# Mutations in a helical minibinder against a MarR family regulator

## The starting design

The starting design is a 63-residue minibinder whose two helices lie against a MarR family winged helix-turn-helix transcriptional regulator from Mycobacteriales.

Target sequence: MTISAGIVADASLGGALNSLGRALSRRVDDVVDGCGLSADHWYALEVIVRNDGIAMTELARQLSIPAPTVTKFVDRLVSEALVFRLADHLDRRRILVHTSRRGDDIYRQLLPEVLRVEHEFRSNLTDADASTLRAILSTTRQDTD

Starting binder sequence: MASRSERRRRERREAREFAREKAERYIERITRETGEPPSPEEEEEIRRAFAEQAEEYWRRLQR

Structure prediction before any mutation:
């Protein structure tokens, strides 16, 4: 099966999205590796920075990954002193994740370089792929509100 | 150039200040979500929990 056949949307959508995600992640890895992080850790940190005190279950939902995987990412961020966990005062069974000062500083330091990599990645997509991605993101954004 | 001891004291102080700010924002969030501030005892417990995380954070930086 070839992606260029226009049949990609039905038979290989998930594969194509995964391939694009992995390709972008490799570029982001190069930026964040010097801080002991992978792209996965970076995007987890980004969600936490934007939603300080996010519940572990909500973090997993926003990242679209299973709970054991998000625990592994957060463990790594804790080990790097970038975030910390506290029990939710309103429901002690829930765990909230907060950024540390170092976590905020590292995020702010790296963000311009990650954005540059993301912009370069977007500029290398074919017009067709870029249009498809824009349509997906626009539809998803409107549906979730 | 600042000594290692001076840098450590500054970092610890900054970590405590940062955690204090987060605790206050968290208390404000609880008040907003429930319609009432936590009791004074609950606020102290919350502030202590954040302060403990600041100390753990600072200890990790010393390793």
């Amino acid at each position: 099966m070839t992606i260029s056949a226009g049949i990609v949307a039905d038979a290989s959508l998930g594969g194509a999205l995964n391939s694009l995600g992995r390709a972008l992640s490799r570029r982001v890895d190069d930026v964040v590796d010097g801080c002991g992080l992978s792209a996965d850790h970076w995007y987890a940190l980004e969600v936490i920075v934007r939603n300080d005190g996010i519940a572990m279950t909500e973090l997993a939902r926003q990242l679209s990954i299973p709970a054991p995987t998000v625990t592994k990412f957060v463990d790594r961020l804790v080990s790097e002193a970038l975030v910390f966990r506290l029990a939710d005062h309103l429901d002690r069974r829930r765990i909230l994740v907060h950024t540390s000062r170092r976590g905020d500083d590292i995020y702010r330091q790296l963000l311009p370089e990650v954005l540059r990599v993301e912009h370069e990645f977007r500029s290398n997509l074919t017009d067709a792929d870029a249009s498809t991605l824009r349509a997906i993101l626009s539809t998803t954004r409107q549906d979730t509100d | 150039m600042a000594s290692r001891s001076e840098r450590r004291r500054r970092e610890r102080r900054e970590a405590r200040e940062f955690a204090r700010e987060k605790a206050e924002r968290y208390i404000e969030r609880i008040t907003r979500e429930t319609g009432e501030p936590p009791s004074p005892e609950e606020e102290e417990e919350i502030r202590r929990a954040f302060a403990e995380q600041a100390e753990e954070y600072w200890r990790r930086l010393q390793r």

On the binder's first helix, Phe18 rests against target Ser100 and Arg101, Lys22 forms a salt bridge with target Asp52, and Tyr26 hydrogen-bonds to target Asp88 and the His89 backbone. On the second helix, Phe50 covers the target's strand residues Phe84, Leu86 and His98, while Tyr57 reaches target Ala81, Ser100 and Arg102. All structures and binding outcomes here are computed, not measured.

## Trial 1: T34L

T34L brings a predicted gain in complex formation and is carried forward. Like the threonine it replaces, Leu34 on the first helix contacts the target's loop residue Leu90, which binder Glu33 now also touches. The larger nonpolar side chain probably makes a better partner for that leucine.

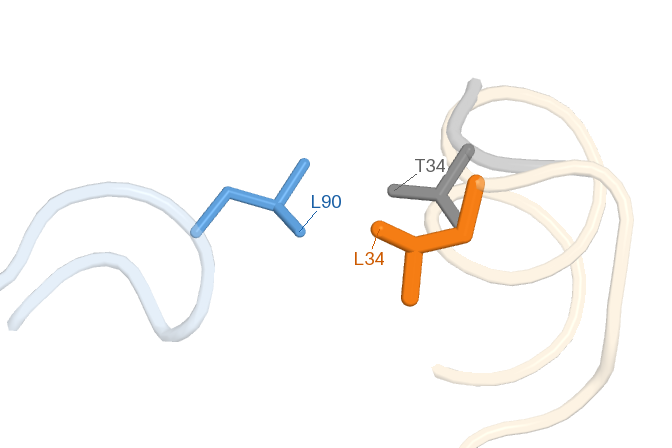
T34L beside target Leu90, with the old side chain gray, the new one orange and target residues blue. Here and below, any dashes link polar atoms that lie close in one sampled model; the text follows the consensus of the predictions, so the two can differ.

## Trial 2: E33R/E42Y

E33R/E42Y is predicted to be strongly destabilizing for binding and is dropped. Binder Glu33 and Glu42 ordinarily touch target Leu90 and His89, respectively. The variant has no reliable placement on the target, so contacts cannot show whether the charge reversal, the bulky ring or both are responsible.

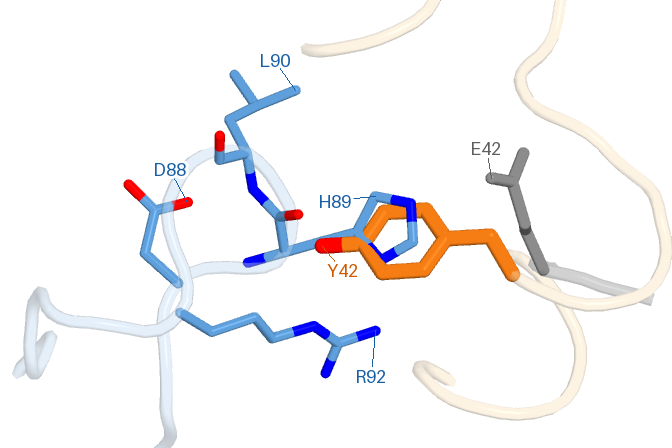
E42Y near target Asp88, His89, Leu90 and Arg92, with the variant overlaid on the earlier design's pose.

## Trial 3: K22H/E33Y

K22H/E33Y fares far worse in prediction than the best design so far and is discarded. It replaces the lysine that bonds to target Asp52 and Thr99, along with the glutamate beside target Leu90. Again the binding arrangement is uncertain. Both this pair and the previous one remove Glu33, which makes that change a suspect, though neither isolates it.

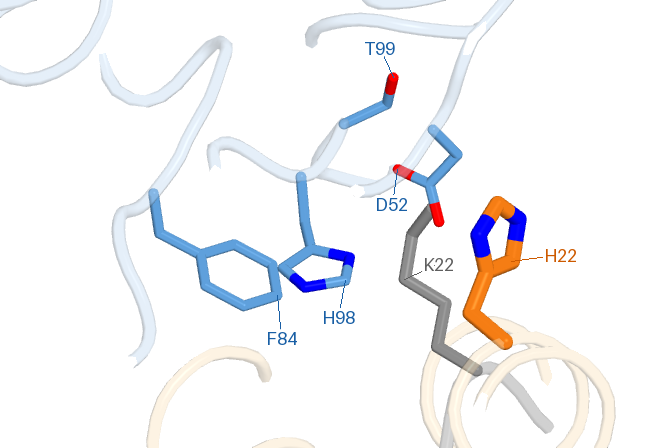
K22H with target Asp52, Phe84, His98 and Thr99.

## Trial 4: F18L

When F18L is introduced, the modelled complex is much weaker, so Phe18 stays. The phenylalanine spans target Ser100 and Arg101, whereas leucine reaches only Arg101. Binder Lys22 and Arg60 also lose contact with target Phe84 and Val78, respectively. A broad, flat ring appears to seat the helix better than a smaller branched chain.

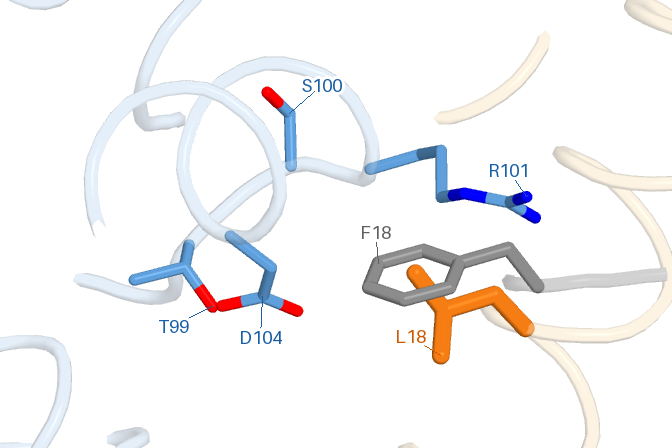
F18L with target Thr99, Ser100, Arg101 and Asp104.

## Trial 5: Q53A/Y57Q

With Q53A/Y57Q in place, predicted binding rises, and both mutations join T34L. On the second helix, Ala53 keeps target Phe84 but gives up Leu86. Gln57 loses the tyrosine's contacts with target Arg102, retains Ala81 and Ser100, adds Phe84 and hydrogen-bonds to the Val83 backbone.

Binder Ala49 now reaches target Leu86, and binder Leu61 meets Ala81 and Arg102. Smaller side chains may let the helix settle closer, but neither mutation can be credited alone.

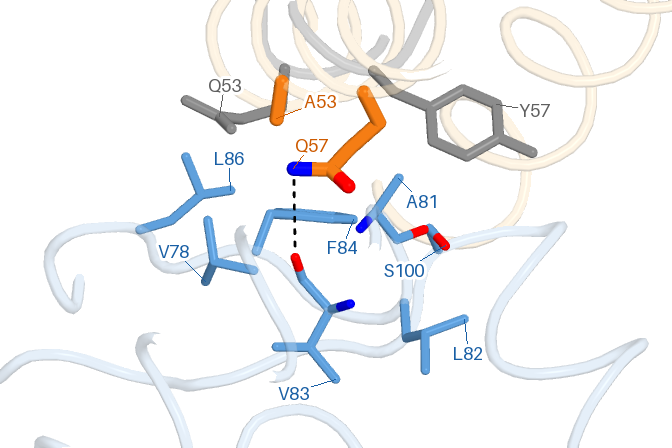
Q53A/Y57Q with target residues including Ala81, Val83, Phe84, Leu86 and Ser100.

## Trial 6: E42I/F50Y

Relative to the best design so far, E42I/F50Y is expected to bind far more weakly and is rejected. Ile42 only grazes target His89, which the glutamate lay against. Tyr50 keeps all three strand partners and adds a hydrogen bond to target His98, but the first helix loses contacts with target Arg101, Thr99 and Asp52. Accommodating the hydroxyl may shift the binder, although E42I could equally be responsible.

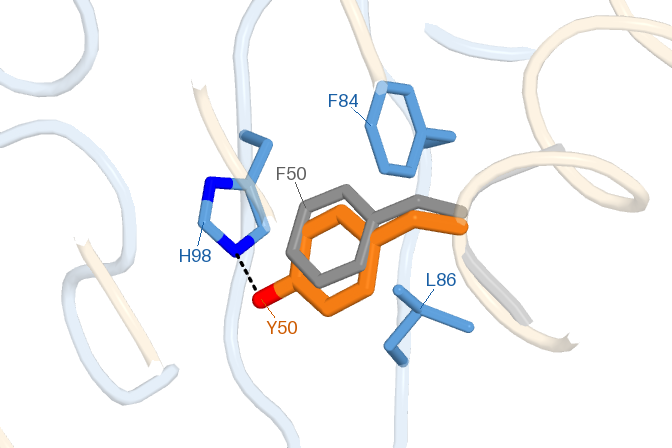
F50Y with target Phe84, Leu86 and His98.

## Trial 7: I30V

I30V makes no appreciable difference to predicted complex formation, and Ile30 is retained. Both side chains reach from the first helix to target His89 and Leu90, so isoleucine's extra carbon seems dispensable.

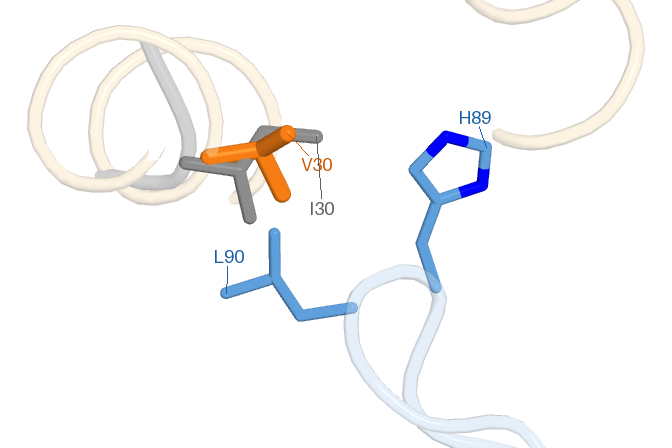
I30V with target His89 and Leu90.

## Trial 8: E43K

E43K is computed to be neutral for binding and is not adopted. Neither glutamate nor lysine at this second-helix position contacts the target consistently, which probably explains why the charge reversal is tolerated.

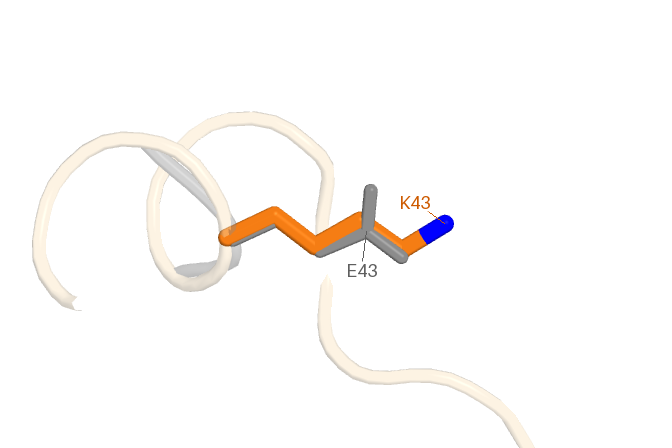
E43K, with no target residue near enough to be drawn.

## Trial 9: R29Q/L61F

R29Q/L61F comes out worse in prediction and is set aside. Binder Arg29 hydrogen-bonds to the backbone of target Asp52 and Gly53, and the shorter glutamine makes no lasting contact. Phe61 keeps target Arg102 but loses Ala81, while binder Ala49 parts from target Leu86. Lost reach on the first helix or added bulk on the second could account for the decline.

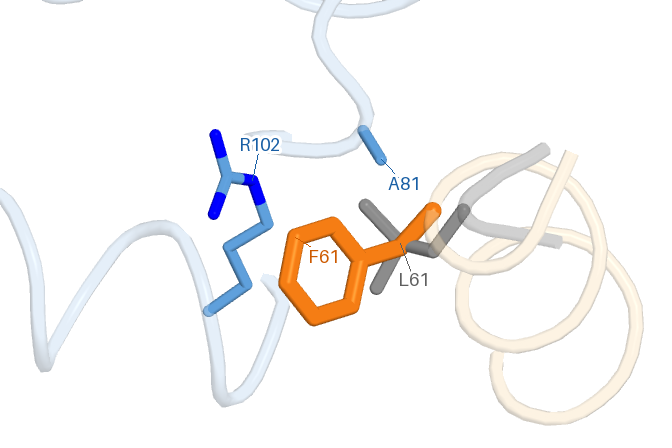
L61F with target Ala81 and Arg102.

## Trial 10: F18R

F18R gives a weaker modelled complex and is not kept. Phe18 at this stage covers target Ser100, Arg101 and Asp104. Arginine still touches Arg101 and forms a salt bridge with Asp104, but loses Ser100 and brings positive charge close to target Arg108. As with leucine, the result suggests that the ring's coverage matters, and an ion pair does not make up for it.

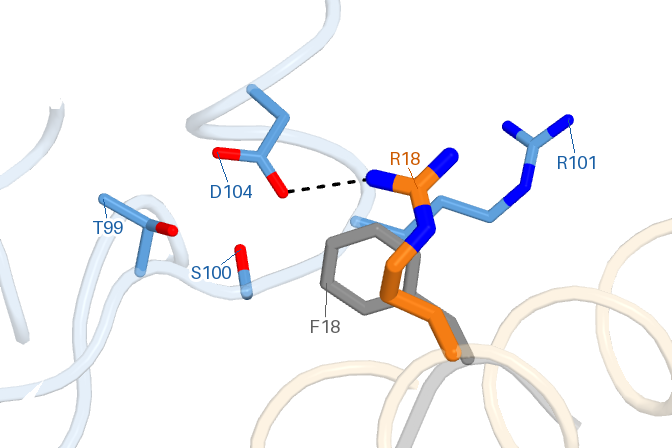
F18R with target Thr99, Ser100, Arg101 and Asp104.

## Trial 11: F50I

With F50I, predicted binding falls sharply, so Phe50 remains. Isoleucine touches only target Leu86, giving up Phe84 and His98. Binder Lys22 picks up those two residues but no longer lies against target Thr99. Hydrophobicity alone seems insufficient here, probably because a branched chain cannot span the strands as the ring does.

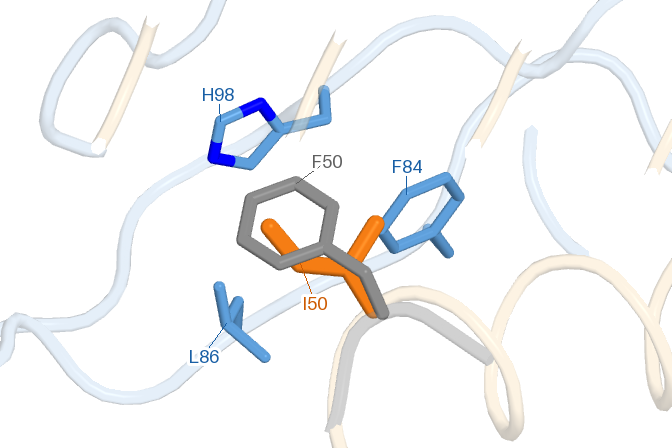
F50I with target Phe84, Leu86 and His98.

## Trial 12: A15H/R60I

A15H/R60I is expected to bind about as well as the best design so far and is not adopted. His15, like alanine, only brushes target Arg101, and Ile60 touches target Ala81 as arginine did. Binder Lys22 gains target Phe84 while Gln57 loses Ala81, leaving the interface little changed overall.

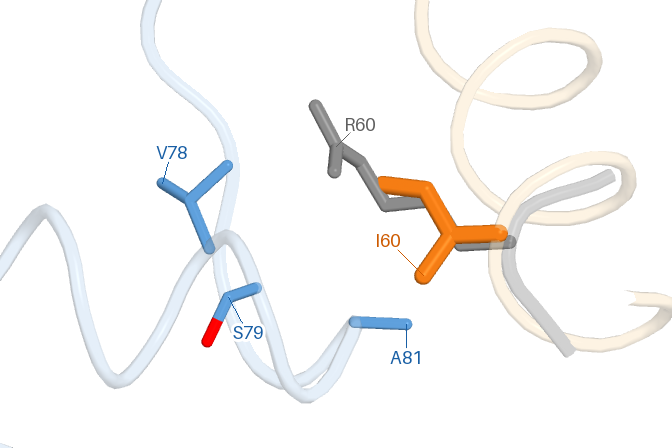
R60I with target Val78, Ser79 and Ala81.

## Trial 13: A19N/R60I

A19N/R60I yields a predicted gain in complex formation, and both mutations are carried forward. Binder Ala19 has no consistent partner, whereas the longer Asn19 reaches target Phe84. Ile60 again rests on target Ala81, which Gln57 again loses. Because R60I gave no gain alongside A15H, the new Phe84 contact is the likelier cause, although A19N is not tested alone.

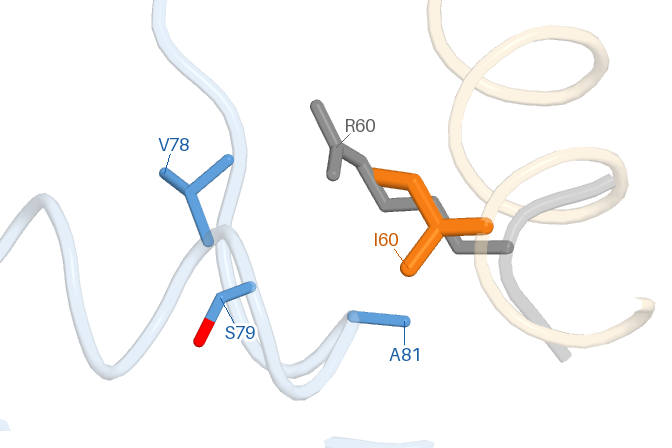
R60I beside target Val78, Ser79 and Ala81.

## Trial 14: E14R

E14R is predicted to be neutral for binding, and Glu14 stays. Arginine still lies against target Arg101, but a salt bridge becomes a pairing of like charges. The contacts do not explain the tolerance, though water may screen charges at this edge of the interface.

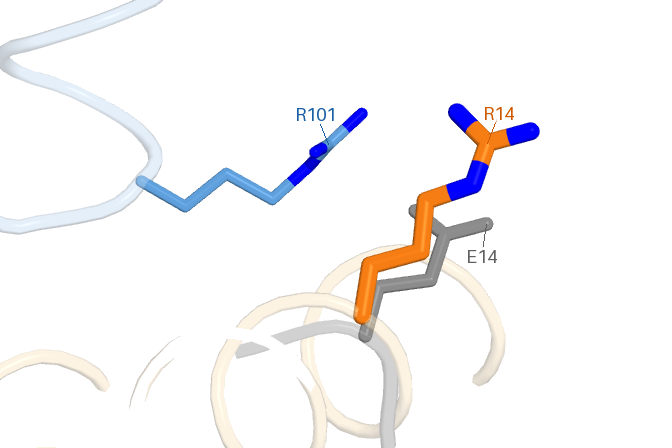
E14R with target Arg101.

## Trial 15: A15K/K22L

A15K/K22L performs about the same in prediction and is not retained. Lys15 makes fuller contact with target Arg101 than alanine does. Leu22 keeps target Phe84 but loses the salt bridge to Asp52 and the hydrogen bonds to Thr99. Either those bonds contribute little net stability or Lys15 offsets their loss.

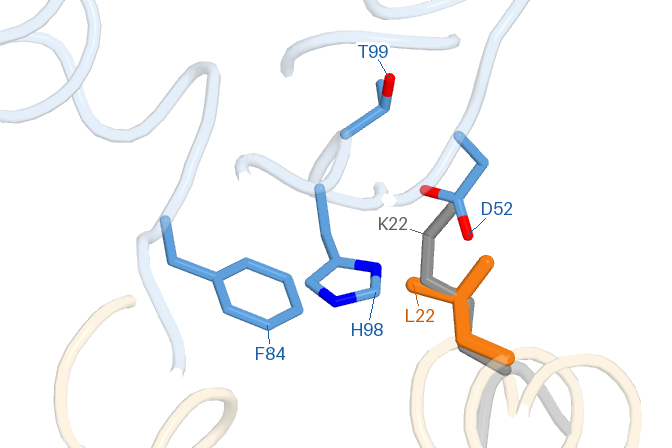
K22L with target Asp52, Phe84, His98 and Thr99.

## Trial 16: E11R/F50V

When E11R/F50V is introduced, the modelled complex is far weaker, and the pair is dropped. Binder Glu11 only skims target Arg101, and Arg11 has no stable partner. Val50 retains target Leu86 but loses Phe84 and His98, while binder Asn19 also leaves Phe84. The resemblance to F50I points to the missing ring as the probable cause.

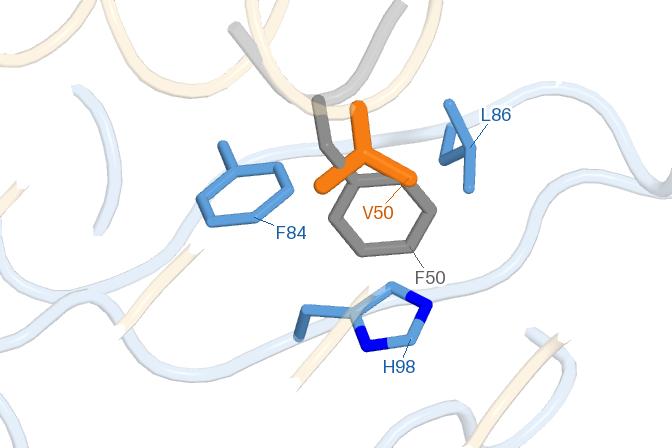
F50V with target Phe84, Leu86 and His98.

## Trial 17: K22S/Y26E

With K22S/Y26E in place, predicted binding stays level, and the pair is not adopted. Ser22 loses target Phe84 and Thr99 and hardly reaches Asp52. Glu26 gives up the tyrosine's contacts with target Asp88, His89 and Leu96 and places a like charge near Asp88.

However, binder Arg25 now forms a salt bridge with target Asp52, and Arg29 trades its backbone hydrogen bonds for a salt bridge with Asp88. These neighboring arginines may compensate for the losses.

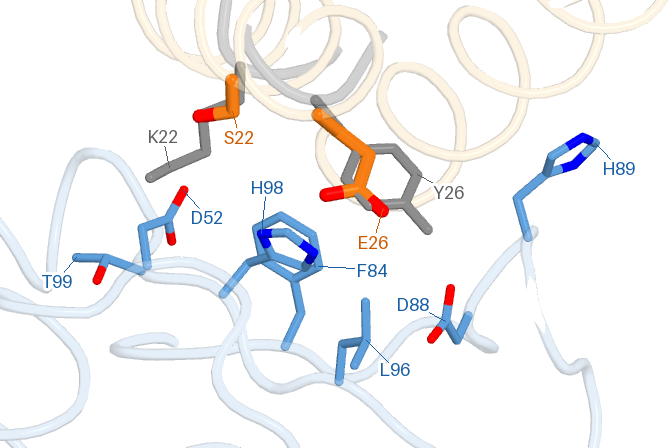
K22S/Y26E with target residues including Asp52, Asp88, His89 and Thr99.

## Trial 18: E11I

E11I is expected to bind about as effectively as the best design so far and is not kept. The glutamate's marginal contact with target Arg101 disappears, and isoleucine adds none, consistent with a position outside the main interface.

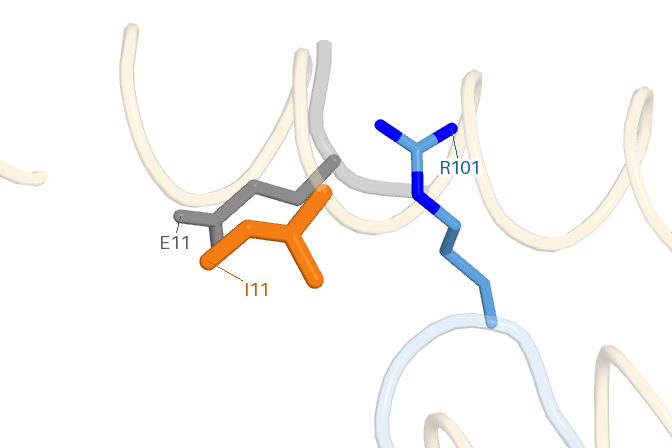
E11I with target Arg101.

## The final design

The best design overall carries A19N/T34L/Q53A/Y57Q/R60I. It is predicted to bind far better than the starting design, and its interface is modelled with confidence.

Final binder sequence: MASRSERRRRERREAREFNREKAERYIERITRELGEPPSPEEEEEIRRAFAEAAEEQWRILQR

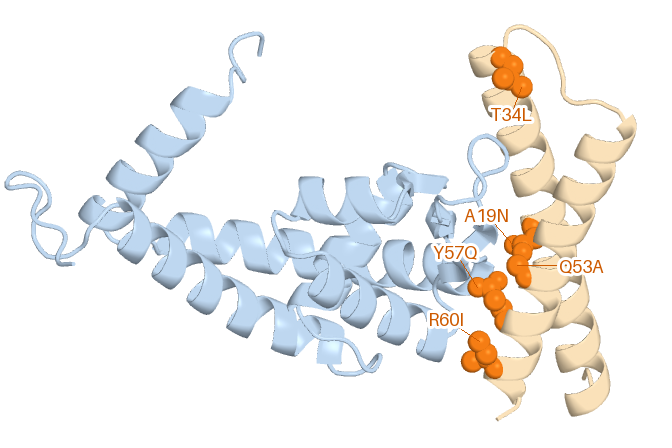
The final complex, with the target pale blue, the binder pale orange and side chains that differ from the start as orange spheres.

## What the target wants from a binder

The predictions favor two phenylalanines as anchors: binder Phe18 over target Ser100, Arg101 and Asp104, and binder Phe50 across target Phe84, Leu86 and His98. Around them, they favor leucine at binder position 34 against target Leu90, the compact Ala53 and Gln57 together along the strands, and Asn19 against target Phe84, tested with Ile60 beside Ala81. Isoleucine or valine serves at position 30.

Binder Lys22 and Tyr26 make many polar contacts but appear replaceable, at least where nearby arginines can engage target Asp52 and Asp88. Binder positions 11, 14, 15 and 43 show little preference among the residues tried.

The predictions argue most clearly against nonaromatic replacements at binder positions 18 and 50. Tyrosine at 50, histidine at 22 and changes to Arg29, Glu33, Glu42 or Leu61 also warrant caution, although each appears only in unfavorable pairs and its individual effect is unresolved.